# Nanobody mutations at the sheet surface of a DUF2283 protein

The nanobody covers a surface of a bacterial DUF2283 domain-containing protein built mainly from strands and loops, with a little helix. Aliphatic side chains lie there among many acidic ones and a few basic ones.

Target sequence: MKVVYDAEVDVLRILFSDAAIEESDEDRPGTILDYDVEGNIVGIEILDASKRMPNPRSIEHGMMSRVAYAG

Starting nanobody: QVQLVESGGGLVQAGGSLRLSCAASGRTDSIYYIGWFRQAPGKERDIVAAIFAGGDLSYYADSVKGRFTISRDNAKNTVYLQMNSLKPEDTAVYYCNATLRGASTSDYSHSWGQGTQVTVSS

Structure prediction before any mutation:
Amino acid sequence: MKVVYDAEVDVLRILFSDAAIEESDEDRPGTILDYDVEGNIVGIEILDASKRMPNPRSIEHGMMSRVAYAG
Amino acid sequence: QVQLVESGGGLVQAGGSLRLSCAASGRTDSIYYIGWFRQAPGKERDIVAAIFAGGDLSYYADSVKGRFTISRDNAKNTVYLQMNSLKPEDTAVYYCNATLRGASTSDYSHSWGQGTQVTVSS
């Protein structure tokens, strides 16, 4: 999974797959969901991103820790 | 490579209409969307509208919603922006952008047209 801010067009992309995009749908104004031919999500596009969030150039990534198994 | 040629700009009185055209040529099968952007002097380039290759999806900025309509003629690889009820605030250079998606999620690229001036007099 990649998160990319495309400053040239002011779009934030959340990208899940290299599959070709078959269909795009708007979930909310400016939030676009991209799907492949099998209906799997390929990406999420947030248009006009600088006006929809405080700082699209700054991305914080976090993961919940998995429980470690004692051997 | 994709080349974009805009046309249809000009001088129009407030309340009037113009239709912009963006003709795409070259390798157009990679185009993810074609969008219209505008830039007034001293301002940032802002999105106006976009039309997506997948489905009948169109996006409009709030400032133009209800007044502008984006459409596509697939046979001509041409995208149109019908601009109605024009206001002096719509005065800007209008640019067409094609955003292309390659085979990899790292392989997004852009082509821009040269721009067409729209001037709305009061």

Nothing here is measured: the structures are predicted, and a model's interface score decides each outcome. Each mutant is made from the template, the best design so far, and replaces it only if superior. Mutated positions always belong to the binder.

## T99Y

T99Y in CDR3 reduces predicted binding. Thr99 only grazes target Val9 and Arg13, whereas tyrosine hydrogen-bonds to target Arg13 and rests against Glu45. The pose shifts, however, and binder Tyr32 leaves target Ile21 and Asp34, suggesting that the ring fits at its neighbours' expense.

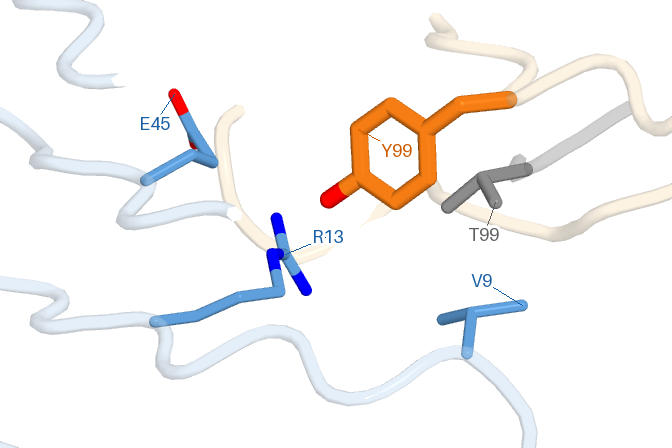
T99Y, with the old side chain gray, the new one orange, and target Val9, Arg13 and Glu45 blue. The close-ups each come from a single predicted structure, whose polar contacts are dashed; only those that persist from model to model count as bonds in the text.

## Y59E+R101V

Y59E+R101V is inferior by the score. In CDR2, Tyr59 lies against target Gly30 and Leu47 and hydrogen-bonds to Arg52. Glutamate bonds to the Gly30 backbone instead, but approaches the like charge of target Glu26. In CDR3, valine forfeits Arg101's bonds to the backbone of target Ser17 and Ala19. Either change could be responsible.

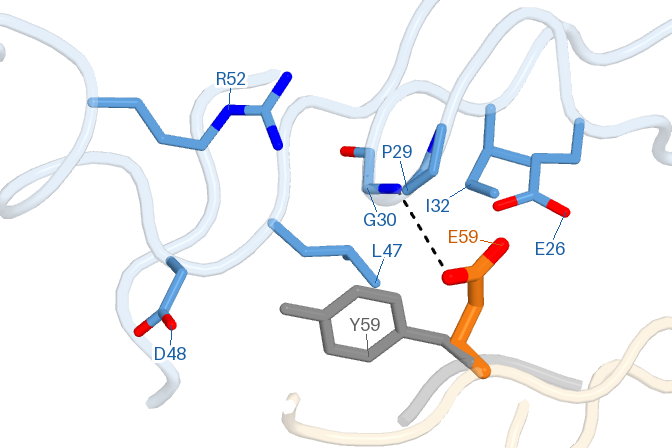
Y59E with target Glu26, Gly30, Leu47 and Arg52.

## Y59F+Y108R

With Y59F+Y108R, the modelled interface deteriorates. Phe59 keeps its packing but lacks the hydroxyl that bonds to target Arg52. In CDR3, Tyr108 covers target Arg13 and Leu15; arginine forms a salt bridge with target Glu45, but leaves Leu15 and puts positive charge beside Arg13.

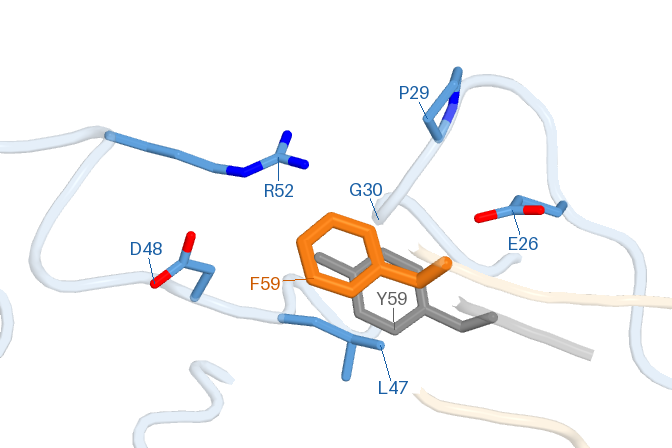
Y59F with target Pro29, Gly30, Leu47 and Arg52.

## G54A

G54A in CDR2 is predicted to boost binding and enters the template. Glycine has no stable target contact, while alanine sits against target Glu23. Its methyl group probably fills a small gap without disturbing other contacts.

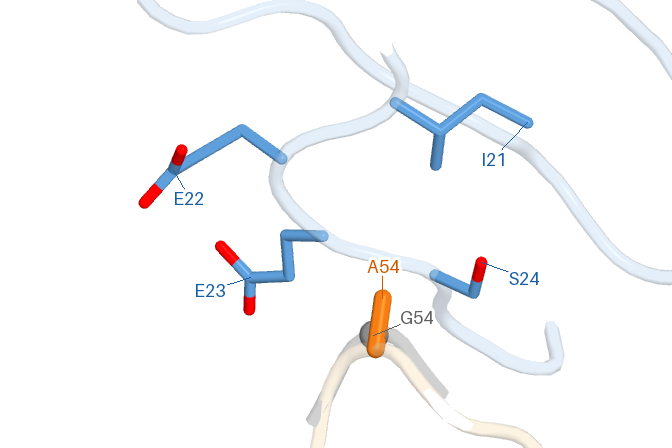
G54A with target Ile21, Glu22, Glu23 and Ser24.

## Y59D+Y108E

Y59D+Y108E sharply reduces predicted binding. No reliable pose emerges, so new contacts cannot be read. Plausibly, carboxylates are poor replacements for packed aromatic rings on an already acidic target.

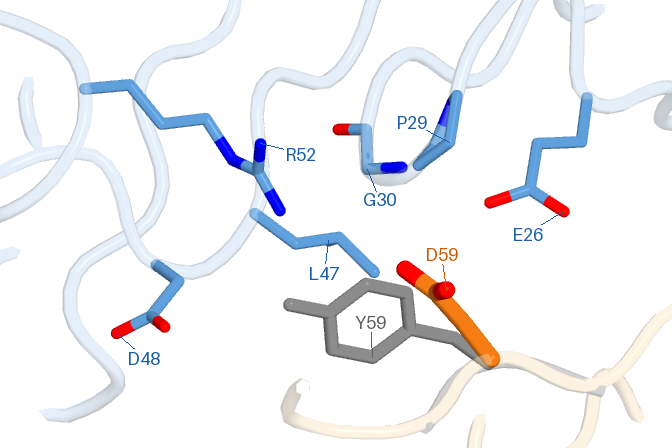
Y59D laid onto the earlier pose, with target Glu26, Leu47 and Arg52.

## Y108N

Y108N is far inferior by the score. Asparagine still touches target Arg13 but no longer reaches Leu15. Binder Arg101 and Thr105 also lose hydrogen bonds to target Ala19 and Asp18 respectively, so the ring may help seat CDR3.

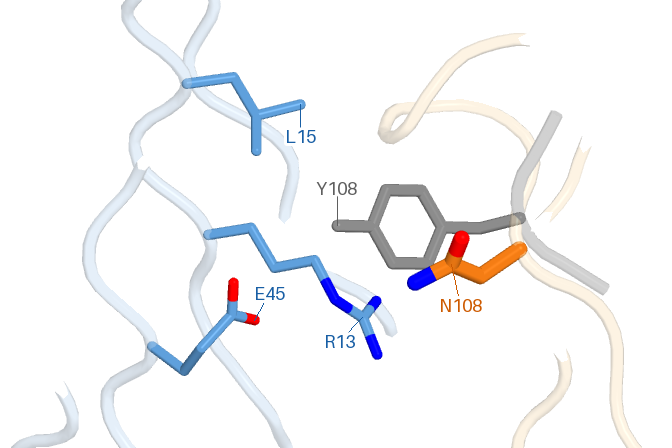
Y108N with target Arg13, Leu15 and Glu45.

## F52I+L57K

The CDR2 pair F52I+L57K is expected to reduce affinity. Ile52 retains contact with target Ile32. Leu57 spans target Ser24, Asp25, Glu26 and Ile32; lysine pairs with Asp25 and bonds to the Glu26 backbone, but leaves Ser24 and Ile32. The polar gains apparently fall short of the packing lost.

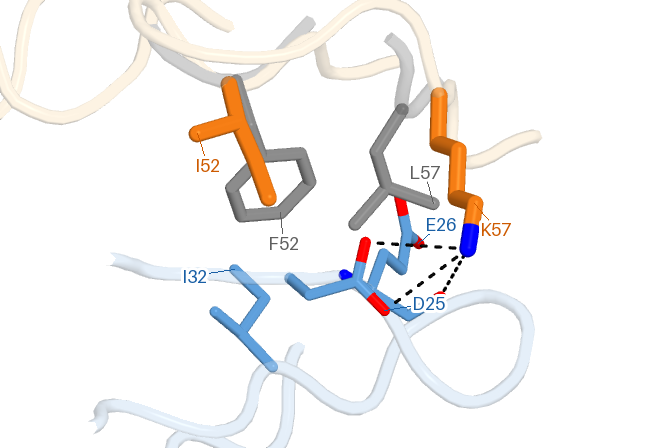
F52I+L57K with target Asp25, Glu26 and Ile32, the old binder laid onto the new pose.

## Y32L+T99M

Predicted binding is reduced for Y32L+T99M. In CDR1, Tyr32 contacts target Ile21 and Glu45 and hydrogen-bonds to Asp34. Leucine cannot make that bond and only brushes the surface, while Met99 adds no firm contact.

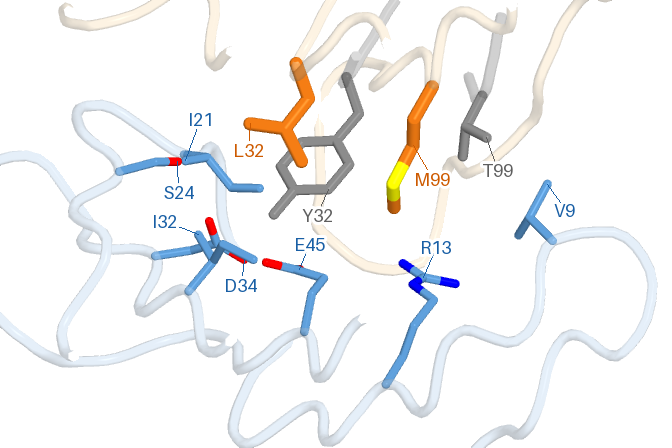
Y32L+T99M with target Arg13, Ile21, Asp34 and Glu45.

## A54N+N97P

A54N+N97P is predicted to diminish binding. Asparagine turns Ala54's fit against target Glu23 into glancing contact. At the base of CDR3, proline loses Asn97's light touch on target Val9, and binder Trp112 also leaves Val9, perhaps because proline distorts the backbone.

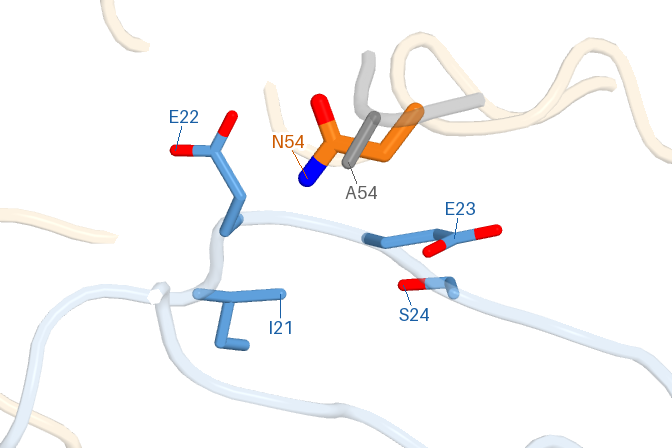
A54N with target Ile21, Glu22, Glu23 and Ser24.

## L57Y

The modelled interface deteriorates with L57Y. Tyrosine still follows the target strand from Ser24 to Glu26 but misses Ile32, and binder Tyr59 loses its bond to target Arg52. Leucine's branched shape seems better suited to reaching Ile32.

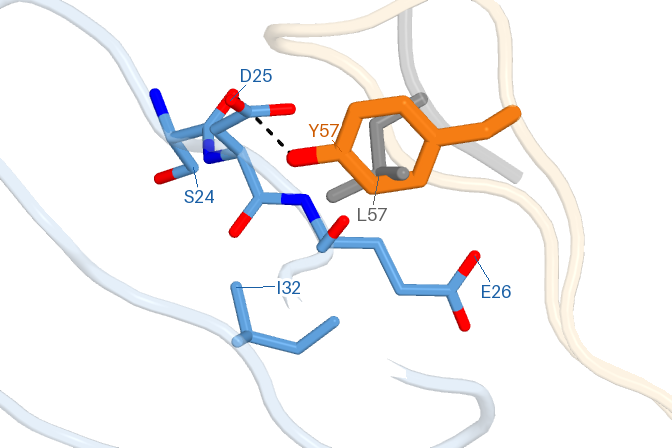
L57Y with target Ser24, Asp25, Glu26 and Ile32.

## Y33L+Y59D

Y33L+Y59D is expected to reduce affinity greatly, and the complex cannot be placed with confidence. Tyr33 in CDR1 only skims target Val9, Val11 and Leu47. Suspicion falls on Y59D, which removes a well-packed ring and also appears in the earlier unplaced mutant, though it is not tested alone.

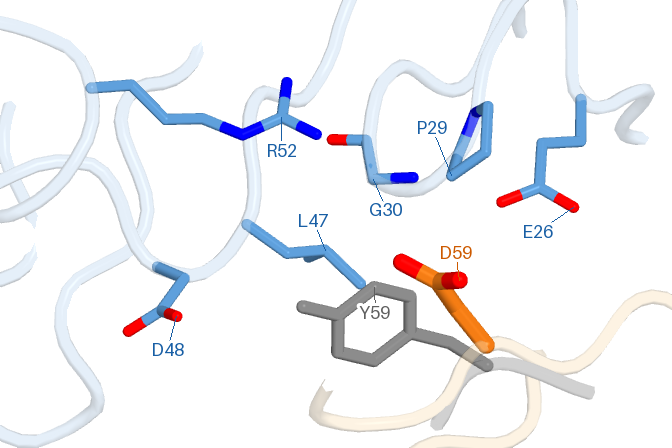
Y59D with target Glu26, Gly30, Leu47 and Arg52.

## Y32K

Y32K is inferior by the score. Lysine forms salt bridges with target Asp34 and Glu45 but gives up the ring's contact with Ile21. The pose shifts, drawing CDR2 off target Glu23, Ser24 and Asp25, which probably outweighs the charge pairing.

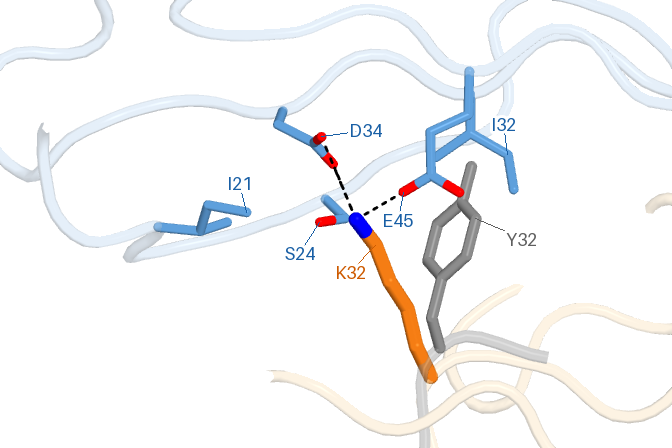
Y32K with target Ile21, Asp34 and Glu45, the old binder laid onto the new pose.

## T99A+A103N

T99A+A103N in CDR3 strongly reduces predicted binding. Alanine loses Thr99's faint contacts, and position 103 grazes target Asp18 before and after. These local changes hardly explain so large a drop, although binder Arg101 and Ser106 lose bonds to target Ala19 and Lys2 respectively.

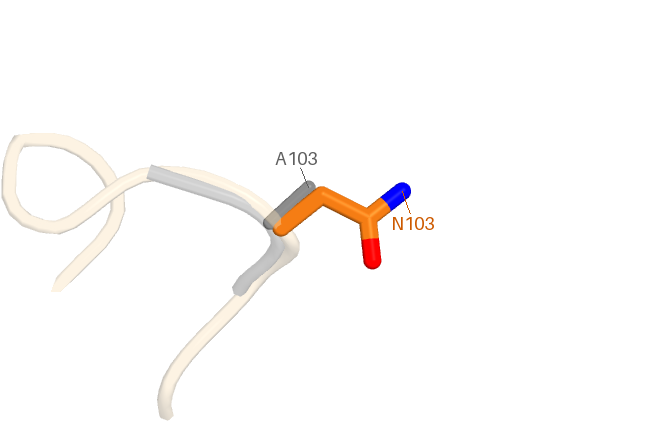
A103N, with no target residue near enough to draw.

## Y32H+G55N

With Y32H+G55N the modelled interface improves, and both mutations join the template. His32 hydrogen-bonds to target Glu45 in place of Asp34. In CDR2, where glycine had no steady contact, Asn55 meets target Glu23 and bonds to the Ser24 backbone. Compact hydrogen-bond donors appear to suit this acidic patch, but the credit cannot be divided.

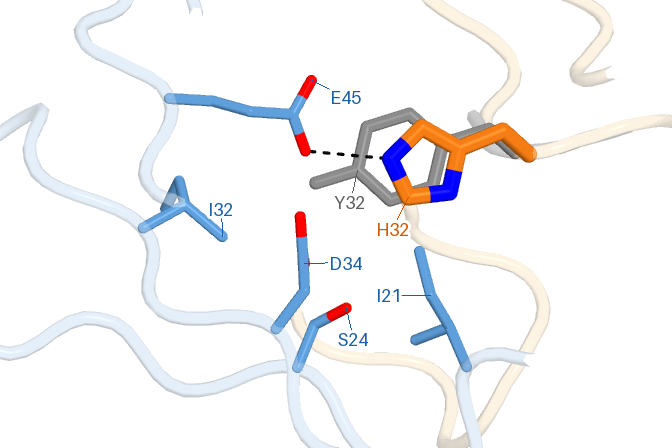
Y32H with target Ile21, Asp34 and Glu45.

## Y108K

Y108K is predicted to diminish binding. Lysine abandons the ring's place on target Arg13 and Leu15 and finds no other, possibly repelled by Arg13. Binder His32 also loses its bond to target Glu45.

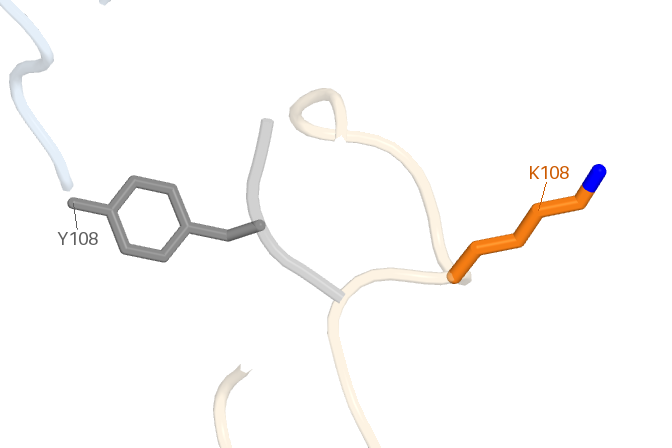
Y108K, the old binder laid onto the new pose, with no target residue near enough to draw.

## H32N+T99E

The modelled interface deteriorates severely with H32N+T99E. Asn32 loses histidine's bond to target Glu45. Glu99 forms a salt bridge with target Arg13 but also sits near Glu45, and that repulsion may contribute to the accompanying shift in pose.

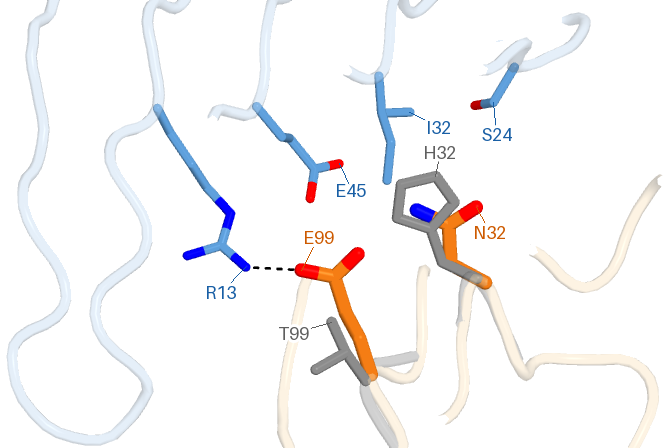
H32N+T99E with target Arg13 and Glu45, the old binder laid onto the new pose.

## Y33R+S106G

Y33R+S106G is superior by the score and becomes the template. Arg33, like tyrosine, scarcely touches the target, though its charge may complement the acidic surface. In CDR3, glycine gives up Ser106's bonds to target Asp18, while binder Thr105 gains bonds to target Lys2 and Asp18. A more flexible loop may settle better, but neither mutation is isolated.

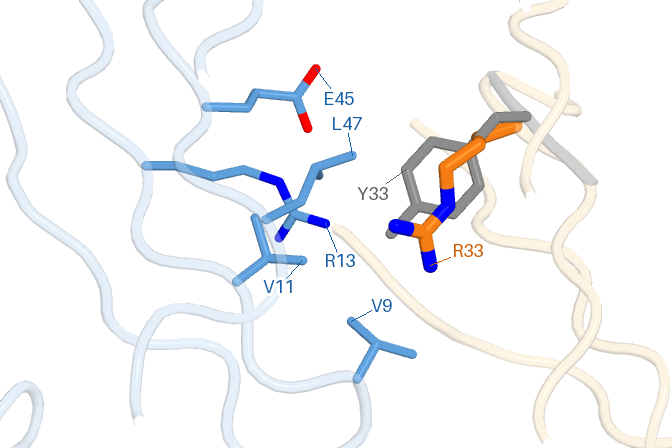
Y33R with target Val9, Val11, Glu45 and Leu47.

## T99F+R101Y

T99F+R101Y is expected to reduce affinity. Phe99 presses on target Arg13, and Tyr101 keeps target Ile21 and Ala19 while moving a backbone bond from Ser17 to Asp18. Binder Thr105 leaves target Lys2, hinting that the rings reposition CDR3.

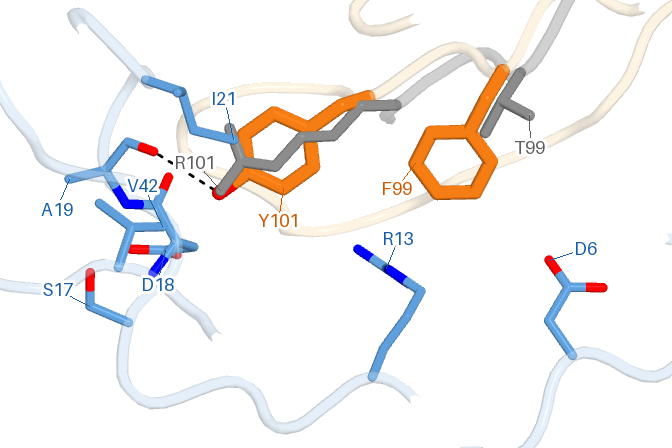
T99F+R101Y with target Arg13, Ser17, Asp18, Ala19 and Ile21.

## N55R+L57H

Predicted binding is greatly reduced by N55R+L57H. Arg55 forms salt bridges with target Glu23 and Asp25 but loses the Ser24 backbone bond. His57 bonds to target Glu26 yet surrenders leucine's other contacts, and binder Arg101 releases the backbone of target Ser17 and Ala19. Added charge pairs again seem unable to offset lost fit.

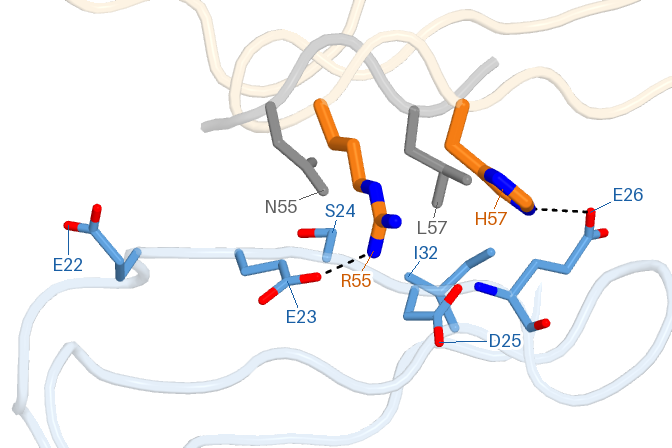
N55R+L57H with target Glu23, Ser24, Asp25, Glu26 and Ile32.

## Y32H+Y33R+G54A+G55N+S106G

The best design carries these five mutations. It is far superior to the start by the score, and its interface is predicted with confidence.

Final nanobody: QVQLVESGGGLVQAGGSLRLSCAASGRTDSIHRIGWFRQAPGKERDIVAAIFAANDLSYYADSVKGRFTISRDNAKNTVYLQMNSLKPEDTAVYYCNATLRGASTGDYSHSWGQGTQVTVSS

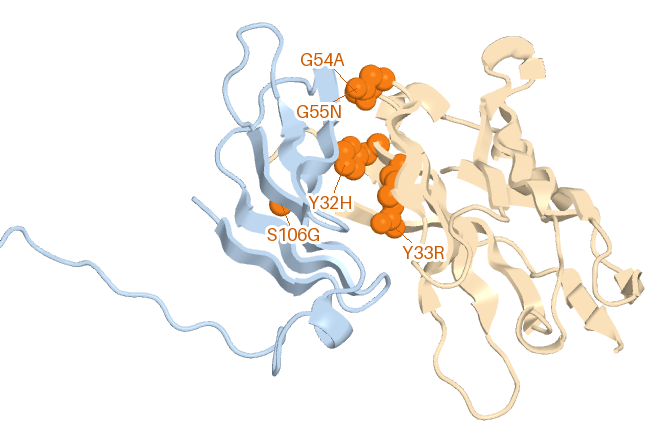
The final complex, with the target pale blue, the binder pale orange and the mutated side chains as orange spheres.

## What this target wants from a binder

The predictions favor tyrosine at binder position 59, with its ring on target Leu47 and its hydroxyl toward Arg52, and at 108, over target Arg13 and Leu15. They favor hydrophobic Phe52 and Leu57 against target Ile32, and Arg101 along the target's loop backbone. Binder Phe37, His110 and Trp112 surround target Val9, and binder Thr105 holds target Lys2 and Asp18, though these positions are untested.

Along the acidic strands, the predictions favor a small side chain at binder position 54 and compact hydrogen-bond donors at 32 and 55. Binder Arg33 and Gly106 are favored as a pair. Despite its light contact, Thr99 seems worth keeping, since every mutant replacing it is inferior by the score.

The predictions argue against acidic residues at binder positions 59, 99 and 108, and against salt bridges gained at the cost of packing or backbone hydrogen bonds.